Client: A phenylalanine, with its flat, greasy ring, sits on a strand of the site that interests me. The target is LptA from Gilvimarinus, a lipopolysaccharide export protein.

Target sequence: MNPKLGHFLKAGLLIGSWTLAMPSLALPEDREQAFQLQADSQTFDQKNGRVTYSGEARLQQGSMVIEADTITVDFATDNSVSKVTALGDPAKFQQRPSRDRGTVYAEGETITYDSDNNTVSLEQEAKLEQDGAVMRGFSIHYDLTRELVRAESDKSESSEQQRIQMTIPPAMVE

Starting minibinder: SRINVTFPPKNSRDNMFAILSGLIDQLFEDDPELAEKLREKIKALDDDEFEEFVDRFMKAFESQ

A model of the two together, with the target as the first chain:
């Protein structure tokens, strides 16, 4: 009779090992995080529900970071953050879309984050880079939820000097 | 010396408090202990008192 073969020993201990693996669950999404603002000064326009942060302004929400000369926050009527507008030379953006994807780095003279739609618009001298791939244009729109990037030319004029440019590194083709 | 504010997710009162906290830091830069005491008193207000305080604070702030 071979009832246990060296103690089937640690059924409870094996369960304990699996419990330790549970803390490897992914972190909460960026949208569930607080907005953190840093700047040299703040101006509040209560009538329009708008705050402007001036002087080396930095906004962070989870992995999303925006840095600019000024950052303006528009609040909805319920005082939730509705829109963020960053102005710089350039304004800079970064965000990590998931654990399996590299950080997105982007820049432009104007960066607009729409909190309701979770979208970023980069305007004038727009550049976006992820995993060595680089996109440049007059404007670039990035849907953070769908991880969808779209570039546009200047709507007011057709401009051949502002053609969209994209570079894909050889390693990503494999 | 720098403004540093946090806007918690989906909390309309806490976002207004964060804006006020930034203004309070600017107004009371030379007296951070008074600034903190004022923040504590504001946090203790109920929602109706808080709305009334915001209105009065902003009127006084604008008249200066």
């Amino acid at each position: 009779m071979n009832p246990k073969l060296g103690h089937f020993l640690k059924a409870g201990l094996l369960i304990g090992s699996w419990t330790l693996a549970m803390p490897s669950l992914a972190l909460p999404e960026d949208r569930e995080q607080a907005f953190q603002l840093q700047a040299d000064s703040q101006t509040f326009d209560q009538k329009n529900g708008r705050v402007t942060y001036s002087g080396e302004a930095r906004l962070q929400q989870g992995s999303m970071v925006i840095e600019a000369d000024t950052i303006t926050v528009d609040f909805a009527t319920d005082n939730s953050v509705s829109k963020v507008t960053a102005l710089g030379d350039p304004a800079k953006f970064q965000q990590r879309p998931s654990r399996d994807r590299g950080t997105v780095y982007a820049e432009g003279e104007t960066i607009t984050y729409d909190s309701d739609n979770n979208t970023v618009s980069l305007e004038q001298e727009a550049k976006l880079e992820q995993d060595g791939a680089v996109m440049r244009g007059f404007s670039i729109h990035y849907d953070l939820t769908r991880e969808l990037v779209r570039a546009e030319s200047d709507k007011s004029e057709s401009s051949e000097q502002q053609r969209i440019q994209m570079t894909i590194p050889p390693a990503m083709v494999e | 010396s720098r403004i540093n504010v946090t806007f918690p997710p989906k909390n309309s009162r806490d976002n207004m408090f964060a804006i006020l906290s930034g203004l309070i830091d600017q107004l009371f830069e030379d007296d951070p202990e008074l600034a903190e005491k004022l923040r504590e008193k504001i946090k203790a207000l109920d929602d109706d008192e808080f709305e009334e305080f915001v209105d009065r604070f902003m009127k006084a702030f604008e008249s200066q």

Consultant: That ring is the target's F35. Every structure and binding outcome we discuss is a computed prediction, with no assay behind it. Each step alters the parent sequence, meaning the best binder so far.

Client: The start has no reliable pose, so no contacts to go on. Which direction does predicted binding move with P to I at loop position 8 and S to G at position 12, in the first helix?

Consultant: Upward, and this becomes the parent sequence. I8 grazes the target's A34, and G12 lies near its D78 and N79. Such light contacts explain little; added backbone freedom may help the binder settle.

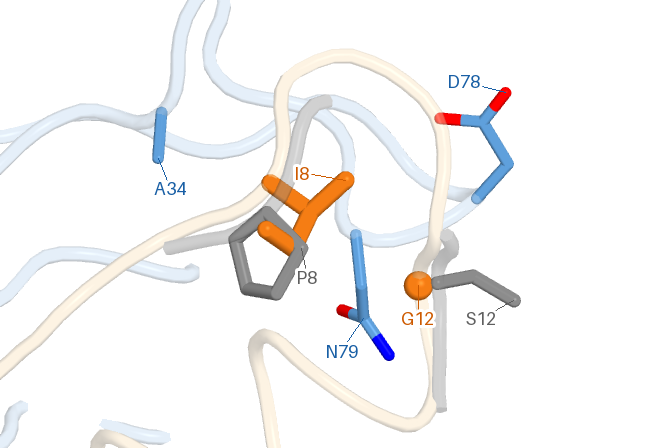
P to I at position 8 and S to G at position 12, with old side chains gray, new ones orange, and target A34, D78 and N79 blue. Throughout, dashed lines are the polar contacts of just the one model drawn; the discussion ignores those that don't recur across predictions.

Client: Binder N4 brushes target L37 and Q38. Binder I19 nestles against F44, V51 and F75 and hydrogen-bonds to Q42 through backbone. Is predicted binding better after N to Y at position 4 and I to L at position 19, or not?

Consultant: It's worse, with no dependable pose. That hydrophobic patch may prefer isoleucine's shape, but either substitution could be responsible.

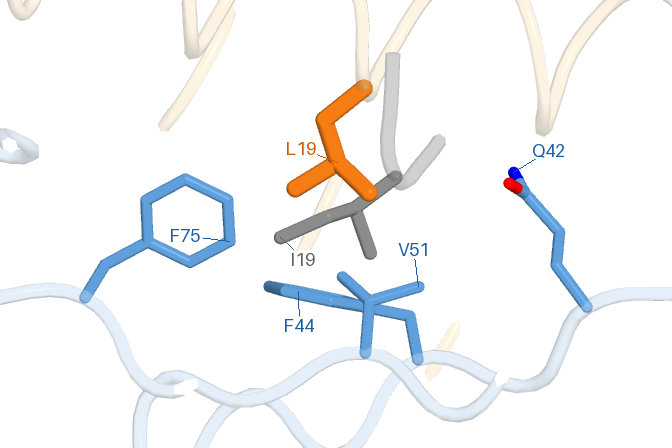
I to L at position 19, with target Q42, F44, V51 and F75.

Client: Binder F7 pairs backbones with target F35 and contacts F35, L37, Y53, F75 and V81. True or false: F to L at position 7 would cost predicted binding.

Consultant: False; it is retained, and the parent sequence stays. Leucine keeps the pairing and reaches L37, V73, F75 and V81. Binder T6 gains a hydrogen bond to Q36, while I3 trades Y53 for D40. Gains and losses seem to balance.

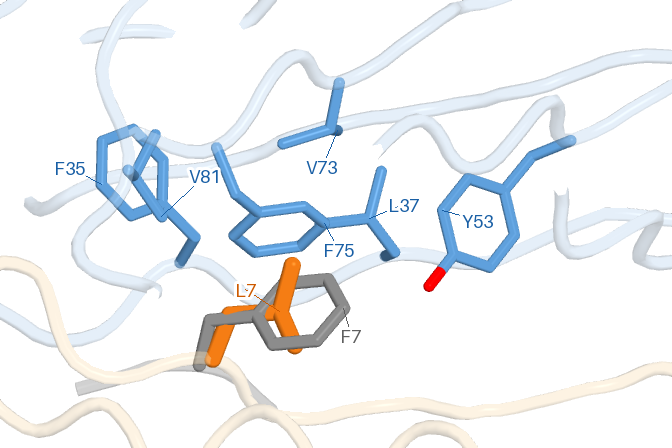
F to L at position 7, with target F35, L37, Y53, V73, F75 and V81.

Client: Would you be able to tell me whether N to Q at position 4, where the binder skims L37 and Q38, damages the interface?

Consultant: No, predicted binding holds, without displacing the parent sequence. Glutamine skims the same residues, so a longer amide apparently adds nothing.

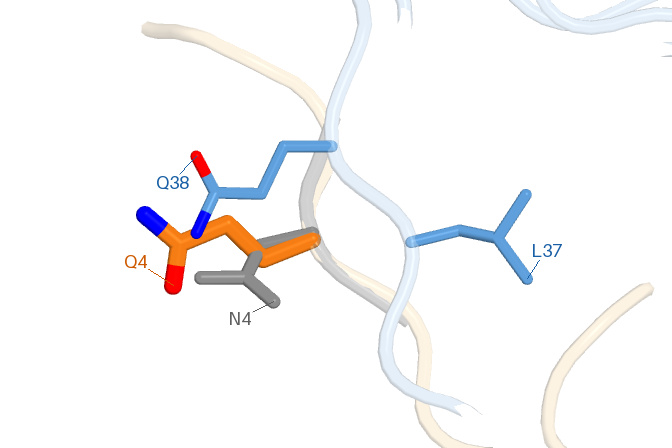
N to Q at position 4, with target L37 and Q38.

Client: Binder M16 rests on target F44, and E62 just reaches Q46. What would you expect from M to L at position 16 with E to K at position 62?

Consultant: Expect roughly unchanged binding, so neither is kept. Leucine still covers F44, probably an adequate hydrophobic stand-in, and K62 has no lasting target contact.

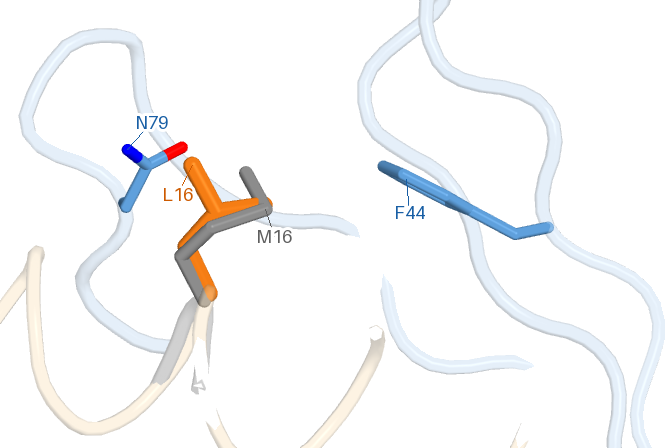
M to L at position 16, with target F44 and N79.

Client: Binder F7 sits in its hydrophobic pocket, and K10 grazes target S80. Does the variant with F to V at position 7 and K to S at position 10 lose affinity?

Consultant: No, predicted affinity is preserved, and the parent sequence stands. V7 keeps the backbone pairing but packs only against F75, and S10 has no steady partner. Binder I3 loses Y53 and N15 loses F75, perhaps offset by new hydrogen bonds from T6 to Q36 and G12 to N79.

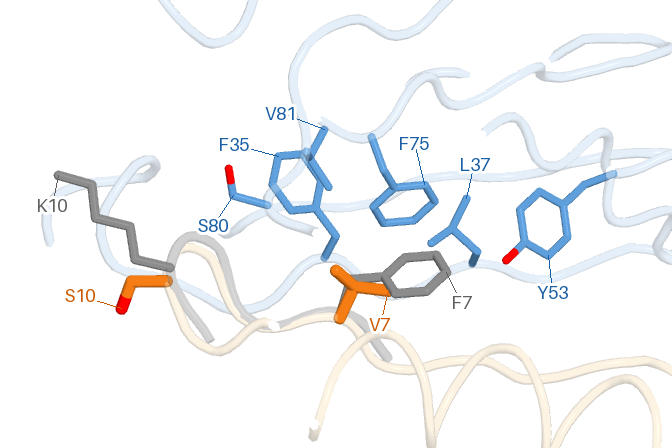
F to V at position 7 and K to S at position 10, with target F35, L37, Y53, F75, S80 and V81.

Client: Binder P9 lies against target Q33 and F35, and G12 near D78 and N79. Which way does predicted binding move with P to L at position 9 and G to N at position 12?

Consultant: Downward, and the pose becomes uncertain. Proline restricts a backbone and glycine permits unusual bends, so either loss might disturb the turn from strand to helix.

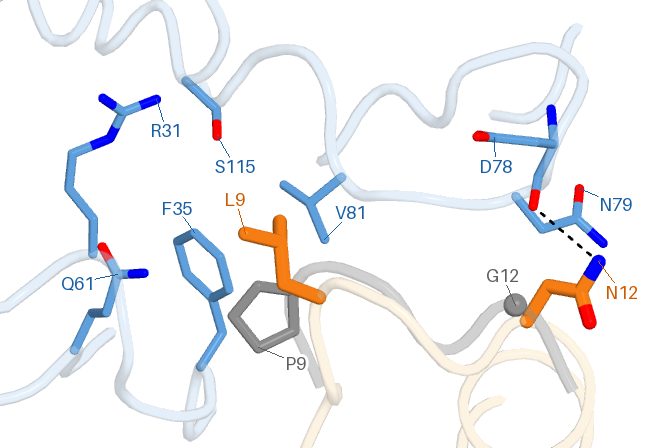
P to L at position 9 and G to N at position 12, with target residues including F35, D78 and N79.

Client: Binder I3 and V5 pair backbones with target A39 and L37, respectively. Both touch Y53, and I3 also touches S41. Is predicted binding better after I to E at position 3 and V to I at position 5?

Consultant: It's worse; no convincing pose remains. Glutamate may put charge where nonpolar packing is needed, though extra bulk at position 5 could contribute.

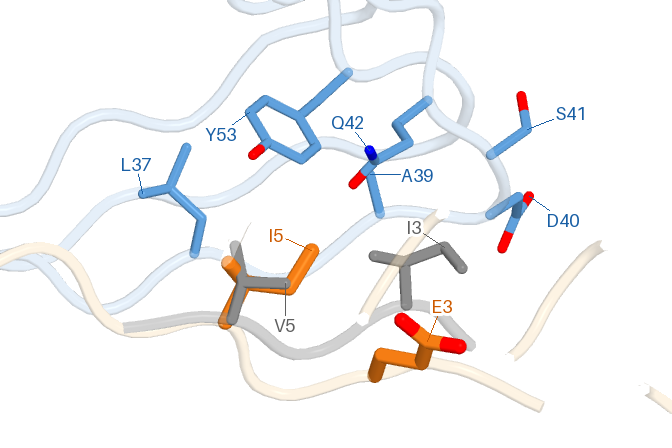
I to E at position 3 and V to I at position 5, with target residues including L37, A39, S41 and Y53.

Client: Binder R2 forms a salt bridge with target D40, lies against A39 and E56, and hydrogen-bonds to the G55 and E56 backbone. True or false: R to V at position 2 would cost predicted binding.

Consultant: False; it holds level, and the parent sequence keeps arginine. Valine only brushes A39 and D40. Those polar bonds may be worth little because water competes for them.

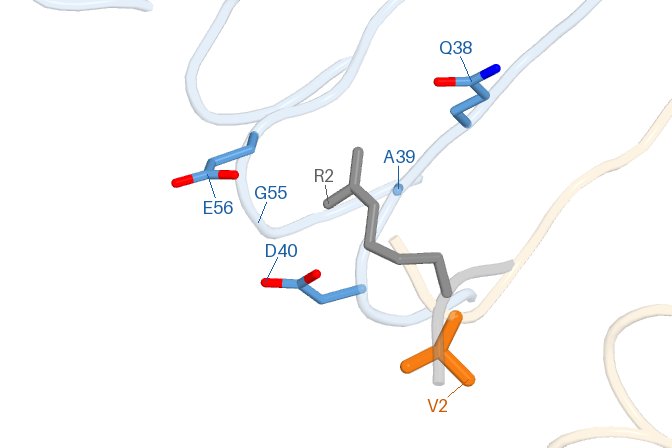
R to V at position 2, with target Q38, A39, D40, G55 and E56.

Client: Can you tell me whether F to K at position 7, replacing the binder's ring among F35, L37, Y53, F75 and V81, damages the interface?

Consultant: Yes, predicted binding suffers, and no trustworthy pose emerges. The pocket accepts leucine and valine, so burying a charge is the likely problem.

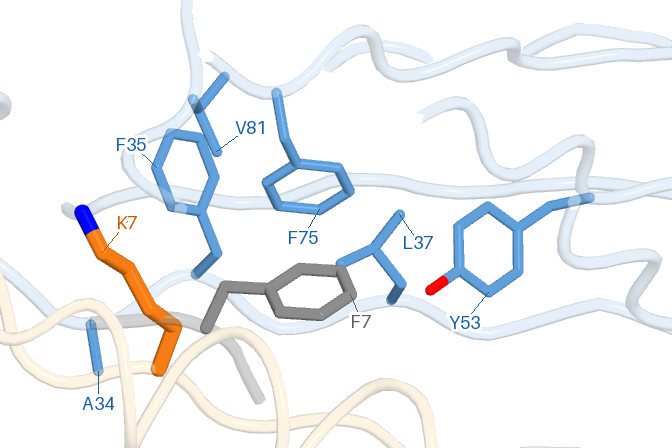
F to K at position 7, with target A34, F35, L37, Y53, F75 and V81.

Client: Binder I3 pairs with target A39 and touches S41 and Y53; N4 skims L37 and Q38. What would you expect from I to V at position 3 with N to P at position 4?

Consultant: Expect weaker binding, with no settled pose. I suspect proline, which lacks a backbone NH and fits strands poorly, though the two aren't separated here.

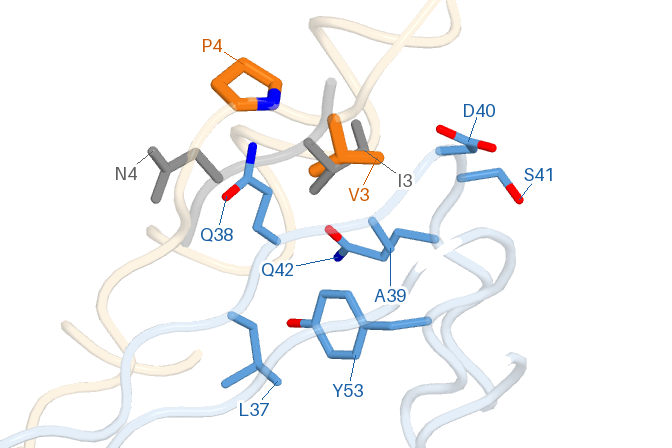
I to V at position 3 and N to P at position 4, with target residues including L37, Q38, A39 and Y53.

Client: Binder I3, N4 and F7 keep those strand contacts, and G22 grazes target Q42. Take I to V at position 3, N to F at position 4, F to L at position 7 and G to A at position 22. Does that variant lose affinity?

Consultant: No, it gains a great deal of predicted affinity and becomes the parent sequence. V3 keeps A39 and S41, F4 lies against Q38, L7 meets L37, V73, F75 and V81, and A22 still grazes Q42. Binder T6 hydrogen-bonds to Q36 and P9 to the V81 backbone, while Q26 releases Q42. The strand may seat better, and alanine may steady the helix, but no single substitution earns the credit.

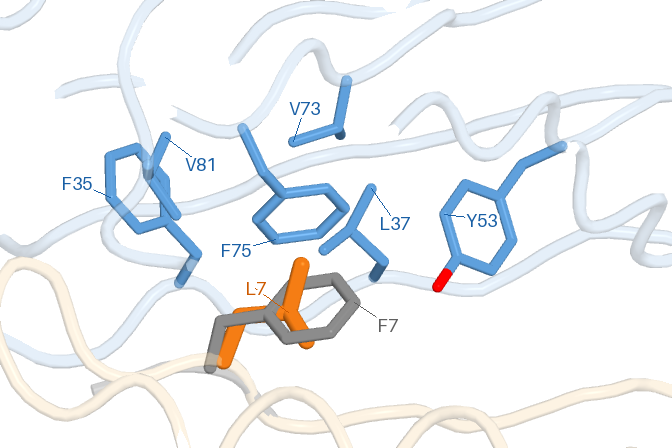
F to L at position 7, with target F35, L37, Y53, V73, F75 and V81.

Client: Binder L7 occupies the pocket, P9 touches Q33, F35 and V81, I19 covers the F44 patch, and D55 hydrogen-bonds to target Q46. Where does predicted binding go with L to I at position 7, P to T at position 9, I to F at position 19 and D to T at position 55?

Consultant: Sharply downward, without a credible pose. Several contact points change together, so the cause is unclear; a ring at position 19 might crowd its patch.

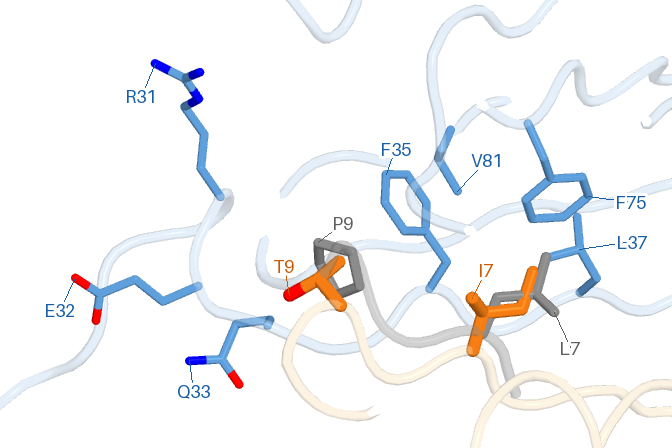
L to I at position 7 and P to T at position 9, with target residues including Q33, F35, L37, F75 and V81.

Client: Binder T6 lies against target Q36 and hydrogen-bonds to it, and L23 leans on F44. Is predicted binding better after T to I at position 6 and L to F at position 23, or not?

Consultant: It's worse. I6 merely brushes A34 and F35, although F23 reaches both Q42 and F44, and binder V3 picks up Q42. Losing threonine's hydroxyl is a plausible cause, but the new ring could share the blame.

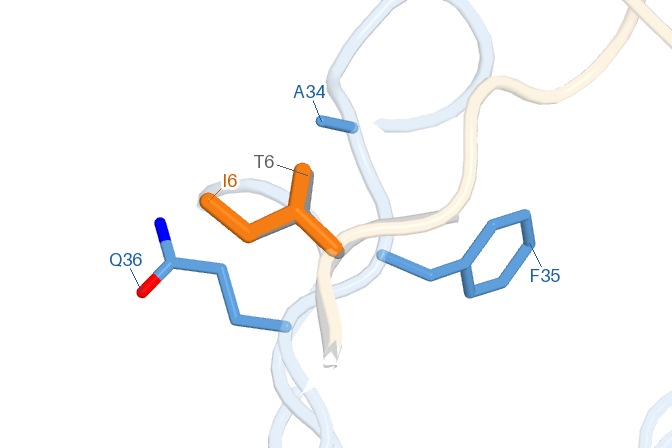
T to I at position 6, with target A34, F35 and Q36.

Client: Binder L7 touches target L37, V73, F75 and V81. True or false: L to F at position 7 would cost predicted binding.

Consultant: True, some is lost. The ring regains F35 and Y53 but gives up V73, and binder T6 loses Q36. Since these two residues tie in the earlier parent sequence, leucine's advantage seems to depend on the accompanying substitutions.

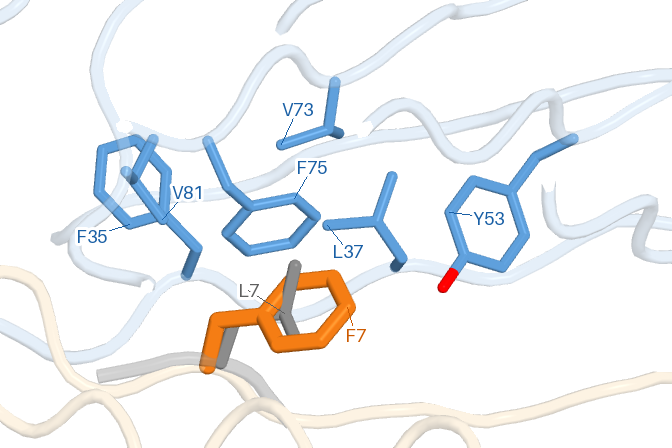
L to F at position 7, with target F35, L37, Y53, V73, F75 and V81.

Client: Binder S1 grazes target D40, and I19 sits on F44, V51 and F75. Could you tell me whether S to G at position 1 with I to K at position 19 damages the interface?

Consultant: Yes, predicted binding suffers badly, leaving no reliable pose. Charge on that hydrophobic patch is a likelier cause than trimming the terminus.

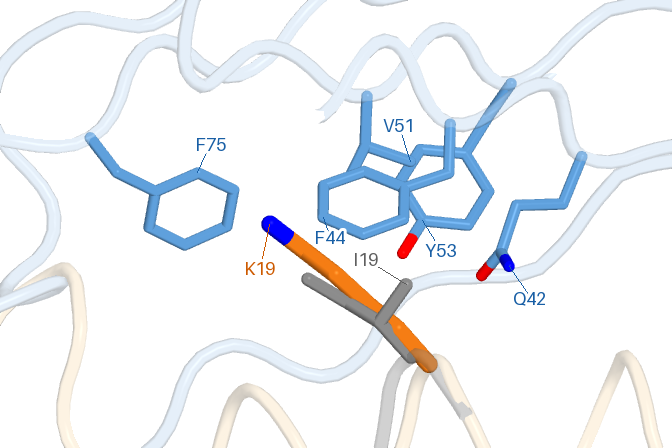
I to K at position 19, laid onto the parent sequence's pose, with target Q42, F44, V51, Y53 and F75.

Client: Binder N15 touches target F75 and hydrogen-bonds to the N79 backbone. What would you expect from N to M at position 15?

Consultant: Expect much weaker binding, with the pose in doubt. Methionine is longer and cannot donate that hydrogen bond, which suggests the short amide helps position the helix.

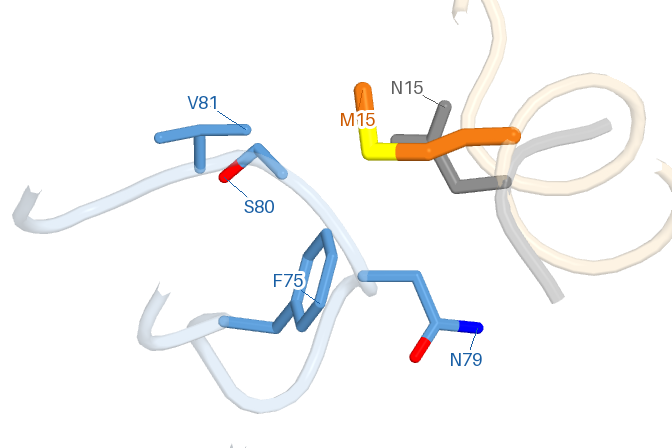
N to M at position 15, with target F75, N79, S80 and V81.

Client: Binder I8 now rests against target A34. Does the variant with I to H at position 8 lose affinity?

Consultant: No, predicted affinity rises greatly, and the substitution is kept. Histidine only brushes A34, F35 and V81, so contacts don't explain the gain. A more polar residue may simply suit this loop.

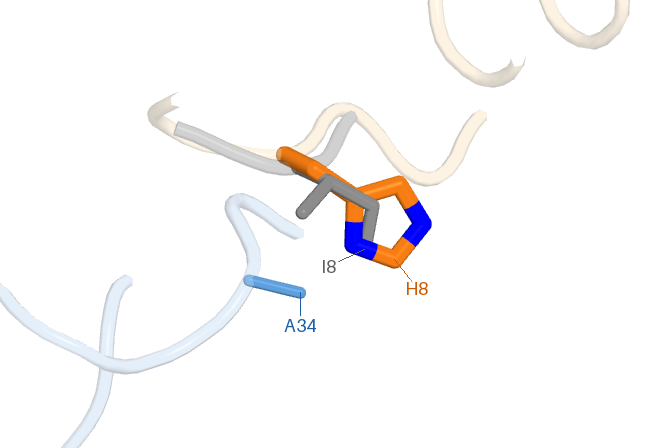
I to H at position 8, with target A34.

Client: Which design is best overall?

Consultant: That last one, with a confidently modelled interface and far better predicted binding than the start. It carries V3, F4, L7, H8, G12 and A22.

Final sequence: SRVFVTLHPKNGRDNMFAILSALIDQLFEDDPELAEKLREKIKALDDDEFEEFVDRFMKAFESQ

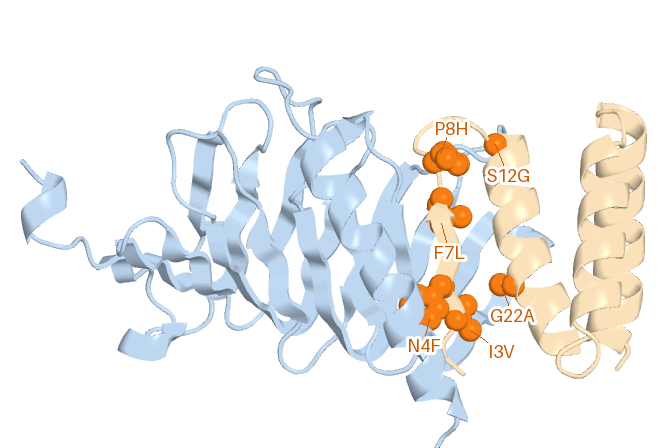
The final complex, target pale blue and binder pale orange, with side chains that differ from the start as orange spheres.

Client: So what does this target want from a binder?

Consultant: The predictions favor a strand whose positions 3, 5 and 7 pair backbones with target A39, L37 and F35. They favor valines at 3 and 5, leucine in the pocket at 7, threonine at 6 facing Q36, and proline at 9 against F35, with histidine at 8. In the helix, they favor asparagine at 15 for the N79 backbone, a hydrophobic residue at 16 on F44, and isoleucine at 19 on F44, V51 and F75. Binder D55 and M58 add contacts at Q46, while R2's salt bridge looks dispensable.

They disfavor lysine at 7 and methionine at 15. On evidence from combined substitutions only, they also argue against charge at 3 or 19, proline within the strand, and replacing P9 or I19.